The surface in question is a set of β-strands, with neighboring helices and loops, on a TonB C-terminal domain-containing protein from Longibacter salinarum. The binder is an antibody Fv. The structures and binding outcomes described here all come from computation, and none has been measured.

Target sequence: MSGMEVISHTSKYLPACFVCCVLLLGGYGAEDSLGQADPVSPERDTVVVADRPPRMIGGMKALRAQVNYPDSARRQGIEGRVFVQFIVTTEGKPVDIKVVRGLHGALDQAAINAVGKMKFDPGLLNGEPTNVVMSLPVTFELDR

Starting Fv: VH: QVQLLESGAVLARPGTSVKISCKASGFSISYEVLHWVKQRPGQGLEWIGGNVPGYGFIMYDPKFQGRVTITADTSTSTVFMELSSLRSEDTAVYYCARWDKRDGLYWGQGTLVTVSS VL: DIQMTQSPSSLSASVGDRVTITCKASQDIGSYLSWYQQKPEKAPKSLIYYKGRLSDGVPSRFSGSGSGTDYTLTISSLQPEDFATYYCLQQWAFLATFGGGTKVEIK

The predicted pose of the binder on its target:
Amino acid sequence: MSGMEVISHTSKYLPACFVCCVLLLGGYGAEDSLGQADPVSPERDTVVVADRPPRMIGGMKALRAQVNYPDSARRQGIEGRVFVQFIVTTEGKPVDIKVVRGLHGALDQAAINAVGKMKFDPGLLNGEPTNVVMSLPVTFELDR
Amino acid sequence: QVQLLESGAVLARPGTSVKISCKASGFSISYEVLHWVKQRPGQGLEWIGGNVPGYGFIMYDPKFQGRVTITADTSTSTVFMELSSLRSEDTAVYYCARWDKRDGLYWGQGTLVTVSS
Amino acid sequence: DIQMTQSPSSLSASVGDRVTITCKASQDIGSYLSWYQQKPEKAPKSLIYYKGRLSDGVPSRFSGSGSGTDYTLTISSLQPEDFATYYCLQQWAFLATFGGGTKVEIK
């Protein structure tokens, strides 16, 4: 278990599902607008509890290799962890990457960027790839 | 000075729900990690879940998923844990704890919940 | 979940003894391990965080060490107030996991 408890169905995390309802029945009079293909809302197709959680390819070692320690934070001697939350899609890509426990503005952005470069094995629910909420620490330590 | 004050002991019947409060003073809960921890009589500590209210982030241990709800009211500096469908094994002390950025935990005094038929 | 195996589950010792308690994690937790002391009917008290950093007000007879998956709490000379139950906690993940506890009893 990746240490992540998957949470879905809360509107305060993913308010975008409101957009999907606007176009349900309006389009037949205007064929050109019939096929508005809004992306499937991650909130509606996303679970917090999966039978098999997502797995980050290359593990924490690969994540550390993607981290760029900003010079401004390095000069200030700032160390610690940034926790990020994101959705691992059915294709194994991290989307909607947000900081959920910050450390420093430049480090927070570096953490988002590092996770954004990672690839994942997707989570499974009832044997099917499913969008799954995940969180991870991104560690910033100075050589001493 | 940091304080976490939990609500009082509860006697409950099986199948009902309980909602425990944890009021913080000396800090803002908005960007702090607030954990909930269970301890059955004579047994060890068990993490239930936690949240960061200002980020709207909540996570539960899978064992409690579906029966526990963690909420917060930042205007009153209070975090809540509600446990539903109570069973006898839910008889325990429930602690709230603040996980600070230096990785220390500051604990509330605990709330005893007794579930008896 | 990250599993924490704490040993021993209990031990008997005398005042002045050196006491060692271990925790093993099911995966590398990057030294994000803390130790807590709990006396009967009291909330746990923080002793050590980040494997070896003493919390405020904790006597220097307490020390922590380890790396990767293996961590140790040591009490160099046990005092009467140290008879308690001790827990490790991994804080690498947001989903925190406690060890099973070690009860230190007077011999």

Binder residues are marked VH or VL and numbered sequentially along each chain, not by an antibody scheme. Each round applies script-chosen changes to the baseline, the best design so far. The first baseline is the starting Fv, which the model cannot place reliably on the target.

## Round 1: VH D103E, VL L95Q

VH D103E lengthens an acidic side chain in CDR-H3, and VL L95Q makes a hydrophobic CDR-L3 position polar. Neither original residue has a known partner on the target.

The variant ranks worse and is dropped. Its placement is also uncertain, so there are no contacts to explain the result.

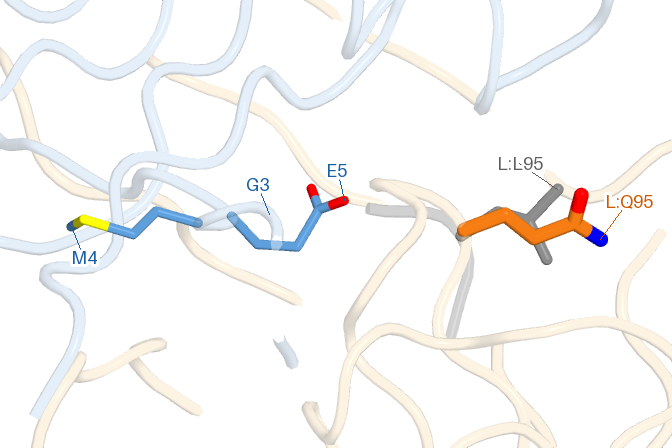
VL L95Q near target G3, M4 and E5, with the old side chain gray, the new one orange and target residues blue, as in all close-ups. Each close-up shows one of several predicted models, with close polar atoms joined by dashes; only those that persist from model to model count as bonds in the text.

## Round 2: VH G56N and F57L, VL L95V

In CDR-H2, VH G56N replaces a flexible glycine and VH F57L removes an aromatic ring. VL L95V shortens the CDR-L3 leucine. The baseline offers no dependable contacts for any of them.

Together they are expected to hurt binding, and the baseline stands. No clear binding mode emerges to show why.

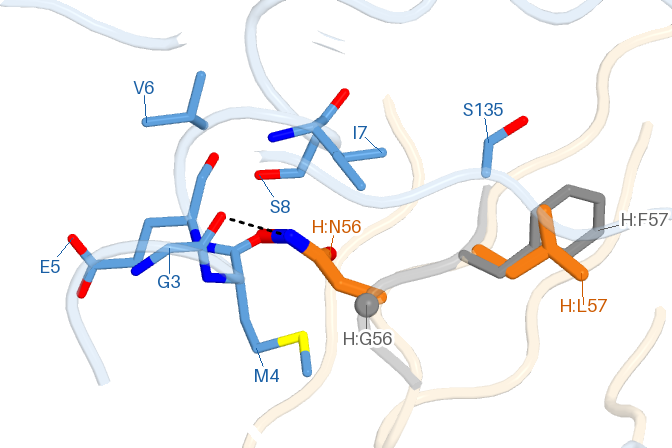
VH F57L and G56N, superimposed on the old residues, near target G3 to S8 and S135.

## Round 3: VH Y55P, VL Q27E and L95A

VH Y55P puts a rigid proline in CDR-H2, VL Q27E adds a negative charge to CDR-L1, and VL L95A trims the leucine to a methyl group. What the old residues touch is unknown.

This design is predicted to bind worse and is set aside. Proline can distort a loop, but with the complex unresolved, that is only a guess.

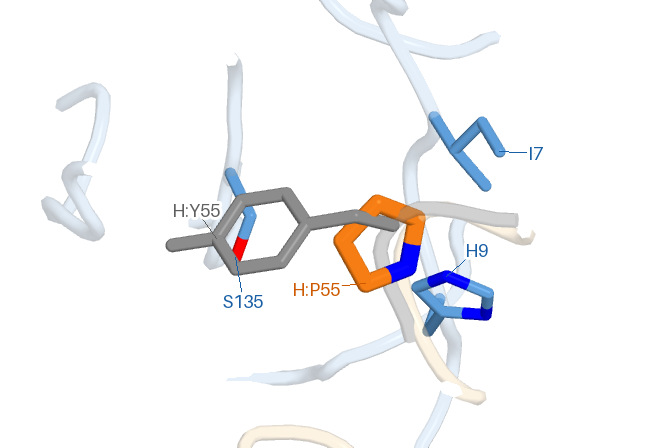
VH Y55P, with both designs overlaid, near target I7, H9 and S135.

## Round 4: VH V33E and M59Q, VL W92M

VH V33E in CDR-H1 and VH M59Q in CDR-H2 make hydrophobic positions polar. VL W92M exchanges a large CDR-L3 ring for a flexible chain. Again, the original residues have no established partners.

The combination ranks worse and is not kept. The model still cannot settle on a pose, leaving the cause open.

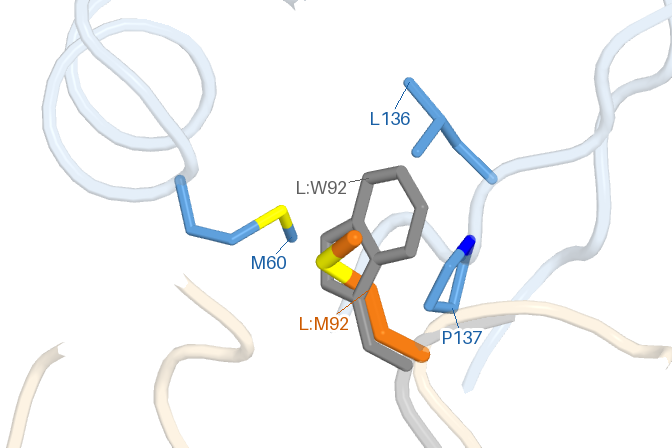
VL W92M, with both designs overlaid, beside target M60, L136 and P137.

## Round 5: VL G30E and L95Q

VL G30E gives CDR-L1 an acidic side chain where there was none, and VL L95Q returns with this new partner. Neither old residue has contacts that can be trusted.

The pair is predicted to bind far better, and both changes enter the baseline. The Fv now takes a defined position, with VL E30 forming a salt bridge to R64 in a target helix. VL Q95 makes no lasting contact. The charge pair plausibly anchors the light chain, although G30E is never tested alone and the glutamine may contribute indirectly.

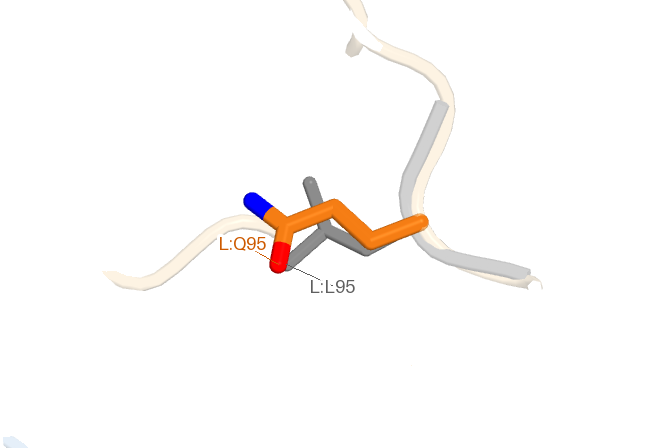
VL L95Q, with both designs overlaid and no target residue near enough to draw.

## Round 6: VH Y31N, VL W92F and F94L

VH Y31N replaces a CDR-H1 tyrosine that has no steady partner. In CDR-L3, VL W92F shrinks a ring that rests on target M60 and P137, at a position whose backbone hydrogen-bonds to target R81. VL F94L replaces a ring that only grazes target F83.

The set is expected to help, and all three changes carry forward. VL F92 keeps the tryptophan's contacts, VL L94 settles against target F83, and VH N31 brushes target R101. The pose shifts, bringing VH V52 against R101 too. Smaller side chains may let the Fv sit more snugly on the strands, though no single change can take the credit.

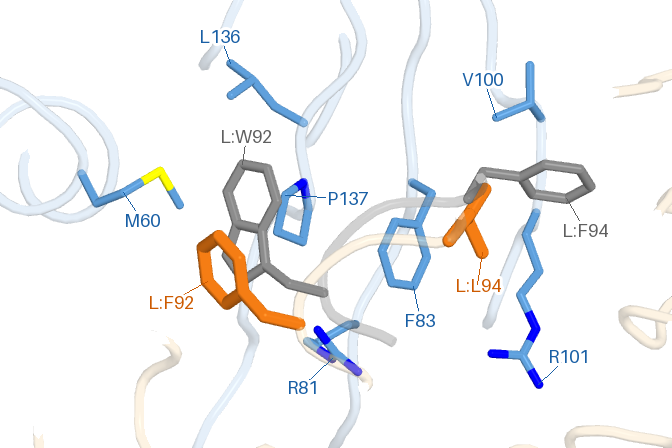
VL W92F and F94L among target M60, R81, F83, V100, R101, L136 and P137.

## Round 7: VH K101L, VL L94N

VH K101L removes a positive charge from CDR-H3, where the lysine lightly touches target R101, G102 and L103. VL L94N puts an amide in place of the leucine lying against target F83.

The result ranks far worse and is discarded, and the pose is no longer reliable. Asparagine is a poor partner for a phenyl ring, so lost hydrophobic contact is a reasonable suspect, but the VH change may share the blame.

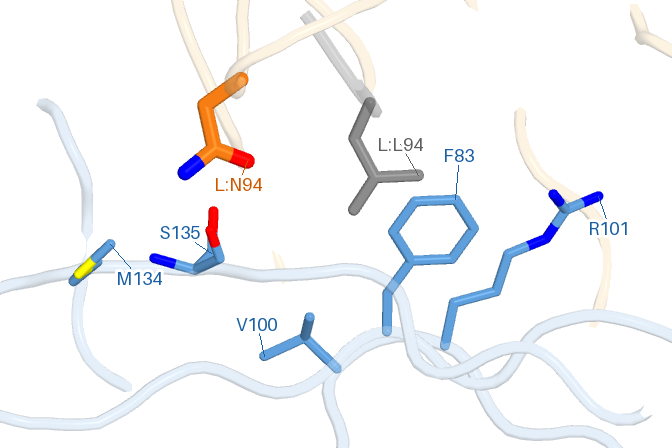
VL L94N, with both designs overlaid, near target F83, V100, R101, M134 and S135.

## Round 8: VH G56Y, VL Y32F and L94I

VH G56Y adds a large ring at a position with no steady contact. VL Y32F takes the hydroxyl off a CDR-L1 tyrosine that leans on target R81. VL L94I moves the branch point of the side chain facing target F83.

Predicted binding is far worse, so the baseline stays. The model loses its grip on the pose. Tyrosine could strain or crowd CDR-H2, and β-branched isoleucine could fit F83 less well than leucine, but these effects cannot be separated from the loss of the hydroxyl.

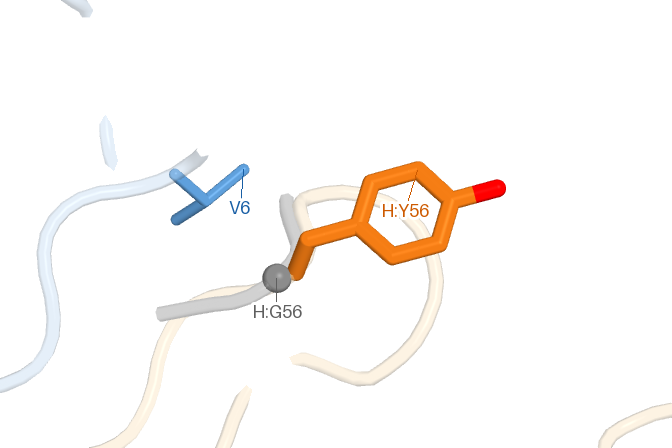
VH G56Y, with both designs overlaid, near target V6.

## Round 9: VH V33A, G56D and I58T

VH V33A shortens a valine that sits against target R101. VH G56D and I58T add polarity at CDR-H2 positions that make no consistent contact.

These changes are expected to hurt badly and are not retained. The pose moves, VH A33 only just reaches target R101, and VH D56 and T58 find no stable partners. Thinner packing around the arginine may be responsible. Every replacement of VH G56 has also been part of a worse design, so the loop may rely on glycine's flexibility.

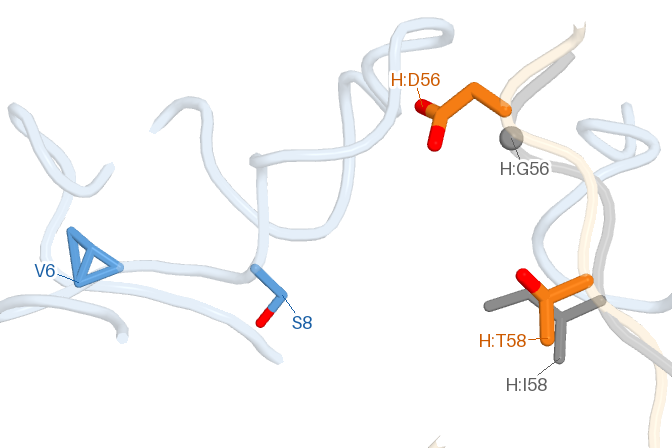
VH I58T and G56D near target V6 and S8.

## Round 10: VH Y55F, W99F and K101L

VH Y55 covers target V99, V100 and R101 and hydrogen-bonds to the backbone of target G102, and Y55F removes its hydroxyl. VH W99F shrinks the CDR-H3 ring resting on target F83. VH K101L again replaces the lysine that skims target R101 to L103.

The design ranks about the same, and the baseline is unchanged. VH F55 loses the hydrogen bond but lies along target V99 to G102, while VH F99 and L101 only graze target R81. In the shifted pose, VH V33 leaves target R101, the VH N31 backbone bonds to that arginine, and VL Y50 gains packing and a hydrogen bond with target E141.

Gains and losses appear to cancel. That K101L is tolerated here points toward VL L94N as the larger problem in round 7.

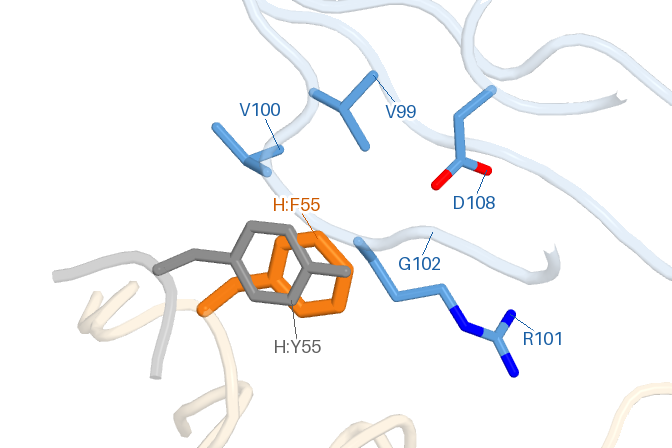
VH Y55F beside target V99, V100, R101, G102 and D108.

## Round 11: VH Y55Q, VL F92G and A93S

VH Y55Q replaces the ring spanning target V99 to R101 and bonding to G102. VL F92G removes the side chain on target M60 and P137. VL A93S adds a hydroxyl to a CDR-L3 residue in slight contact with target F83.

This variant is predicted to bind far worse and is dropped. No trustworthy pose remains. Losing an aromatic ring from each chain probably strips away too much nonpolar contact, which neither glutamine nor glycine can supply.

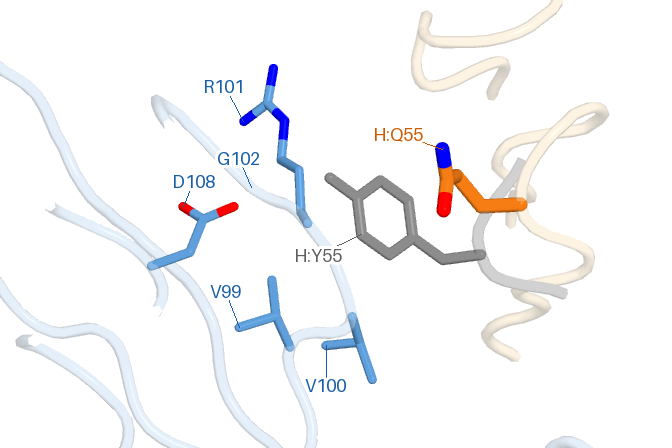
VH Y55Q, with both designs overlaid, beside target V99 to G102 and D108.

## Round 12: VH D103E and G104Q, VL Q91N

VH D103E extends the acid that forms a salt bridge with target R81. Next to it, VH G104Q replaces a glycine with no regular contact. VL Q91N shortens a CDR-L3 residue whose backbone hydrogen-bonds to R81.

The design ranks better and becomes the baseline with all three changes. VH E103 now pairs with both target R81 and R101, VL N91 preserves the backbone bond, and VH Q104 has no steady partner. As the pose adjusts, VH Y55 also rests on target G102.

Glutamate's extra methylene likely lets it reach between the arginines. D103E was part of a worse design in round 1, so any benefit seems to depend on the surrounding interface or its companion changes.

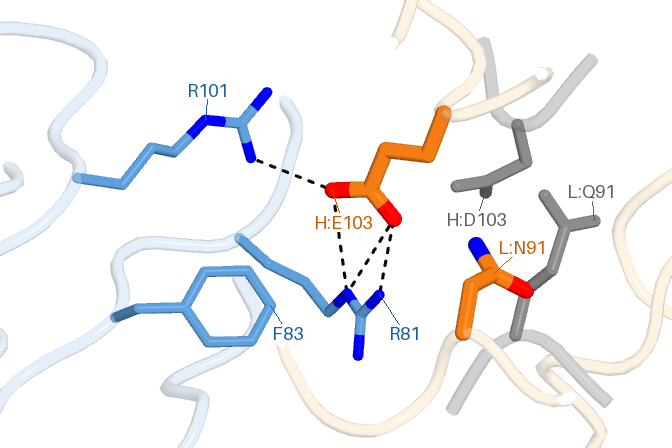
VH D103E and VL Q91N with target R81, F83 and R101.

## Round 13: VH F57D, VL Y32L and F92A

VH F57D swaps the ring on target V100 for an acid. VL Y32L replaces the ring against target R81, and VL F92A cuts back the one on target M60 and P137.

The trio is expected to hurt severely, and none of it is kept. The Fv can no longer be placed with confidence. Aspartate suits a valine poorly and alanine covers little surface, but with three rings gone at once, their individual importance is unclear.

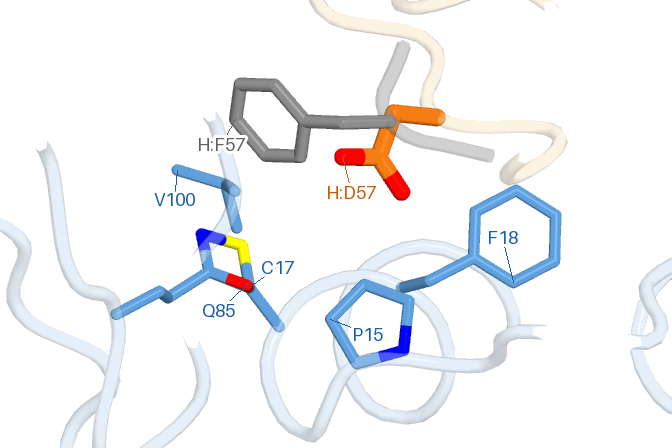
VH F57D, with both designs overlaid, near target P15, C17, F18, Q85 and V100.

## Round 14: VH W99I, VL F92V

Both changes replace rings with β-branched side chains. VH W99 lies against target F83 and R101. VL F92 covers target M60 and P137 and bonds to R81 through its backbone.

The variant ranks far worse, leaving the baseline in place. VH I99 only brushes target R101, and VL V92 makes faint contact with target R81 and P137. The pose shifts: VH E103 rests against R81 but loses its bridge to R101, and VH Y55 no longer packs against target G102.

VL Y32 gains a hydrogen bond to target T139, and VL R53 a salt bridge to target E141. These polar contacts apparently cannot make up for the lost central packing.

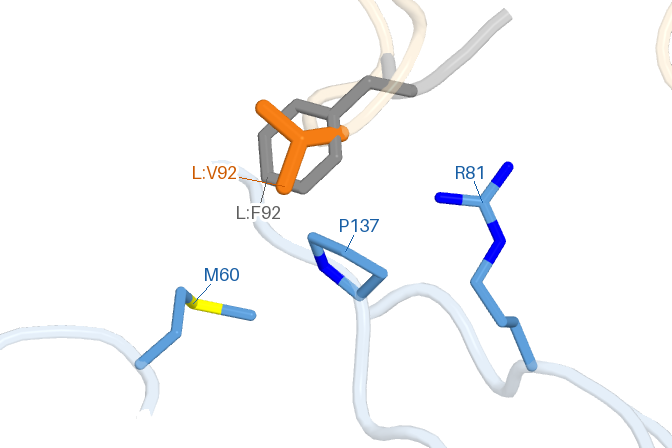
VL F92V beside target M60, R81 and P137.

## What the predictions favor

The best design is the one from round 12, which ranks far better than the start and has a confidently modelled interface. It carries VH Y31N, D103E and G104Q, and VL G30E, Q91N, W92F, F94L and L95Q.

Final Fv: VH: QVQLLESGAVLARPGTSVKISCKASGFSISNEVLHWVKQRPGQGLEWIGGNVPGYGFIMYDPKFQGRVTITADTSTSTVFMELSSLRSEDTAVYYCARWDKREQLYWGQGTLVTVSS VL: DIQMTQSPSSLSASVGDRVTITCKASQDIESYLSWYQQKPEKAPKSLIYYKGRLSDGVPSRFSGSGSGTDYTLTISSLQPEDFATYYCLQNFALQATFGGGTKVEIK

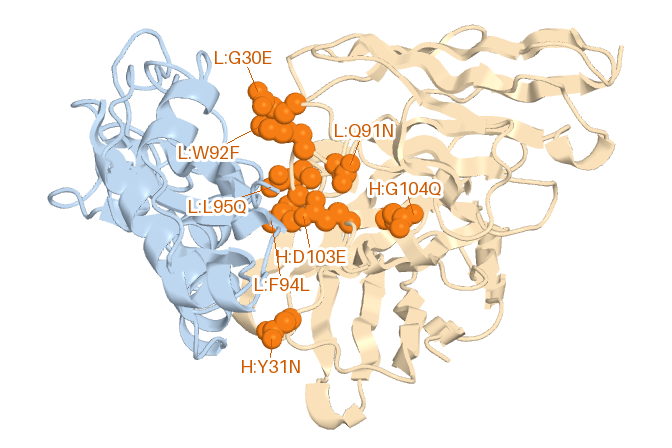
The whole final complex, with the target pale blue, the binder pale orange and side chains that differ from the start as orange spheres.

The predictions favor acids that reach the target's arginines: glutamate at VL 30 for R64, and at VH 103 for R81 and R101. The arginines also take packing. VL Y32 rests on R81, which bonds to the backbone of VL 91 and 92, while VH V33, V52, Y55 and W99 surround R101.

The nonpolar patches favor broad hydrophobic side chains. An aromatic ring at VL 92 covers target M60 and P137, and VL L94 and VH W99 meet target F83. Rings at VH 55 and 57 cover the target stretch from V99 to G102, where the tyrosine hydroxyl appears less important than its ring.

The changes to avoid are small or polar replacements for these rings, β-branched residues at VH 99 or VL 92, and asparagine or isoleucine at VL 94. VH V33 and G56 also look safer left alone. Because every round combines changes, each of these preferences is an inference from the predictions.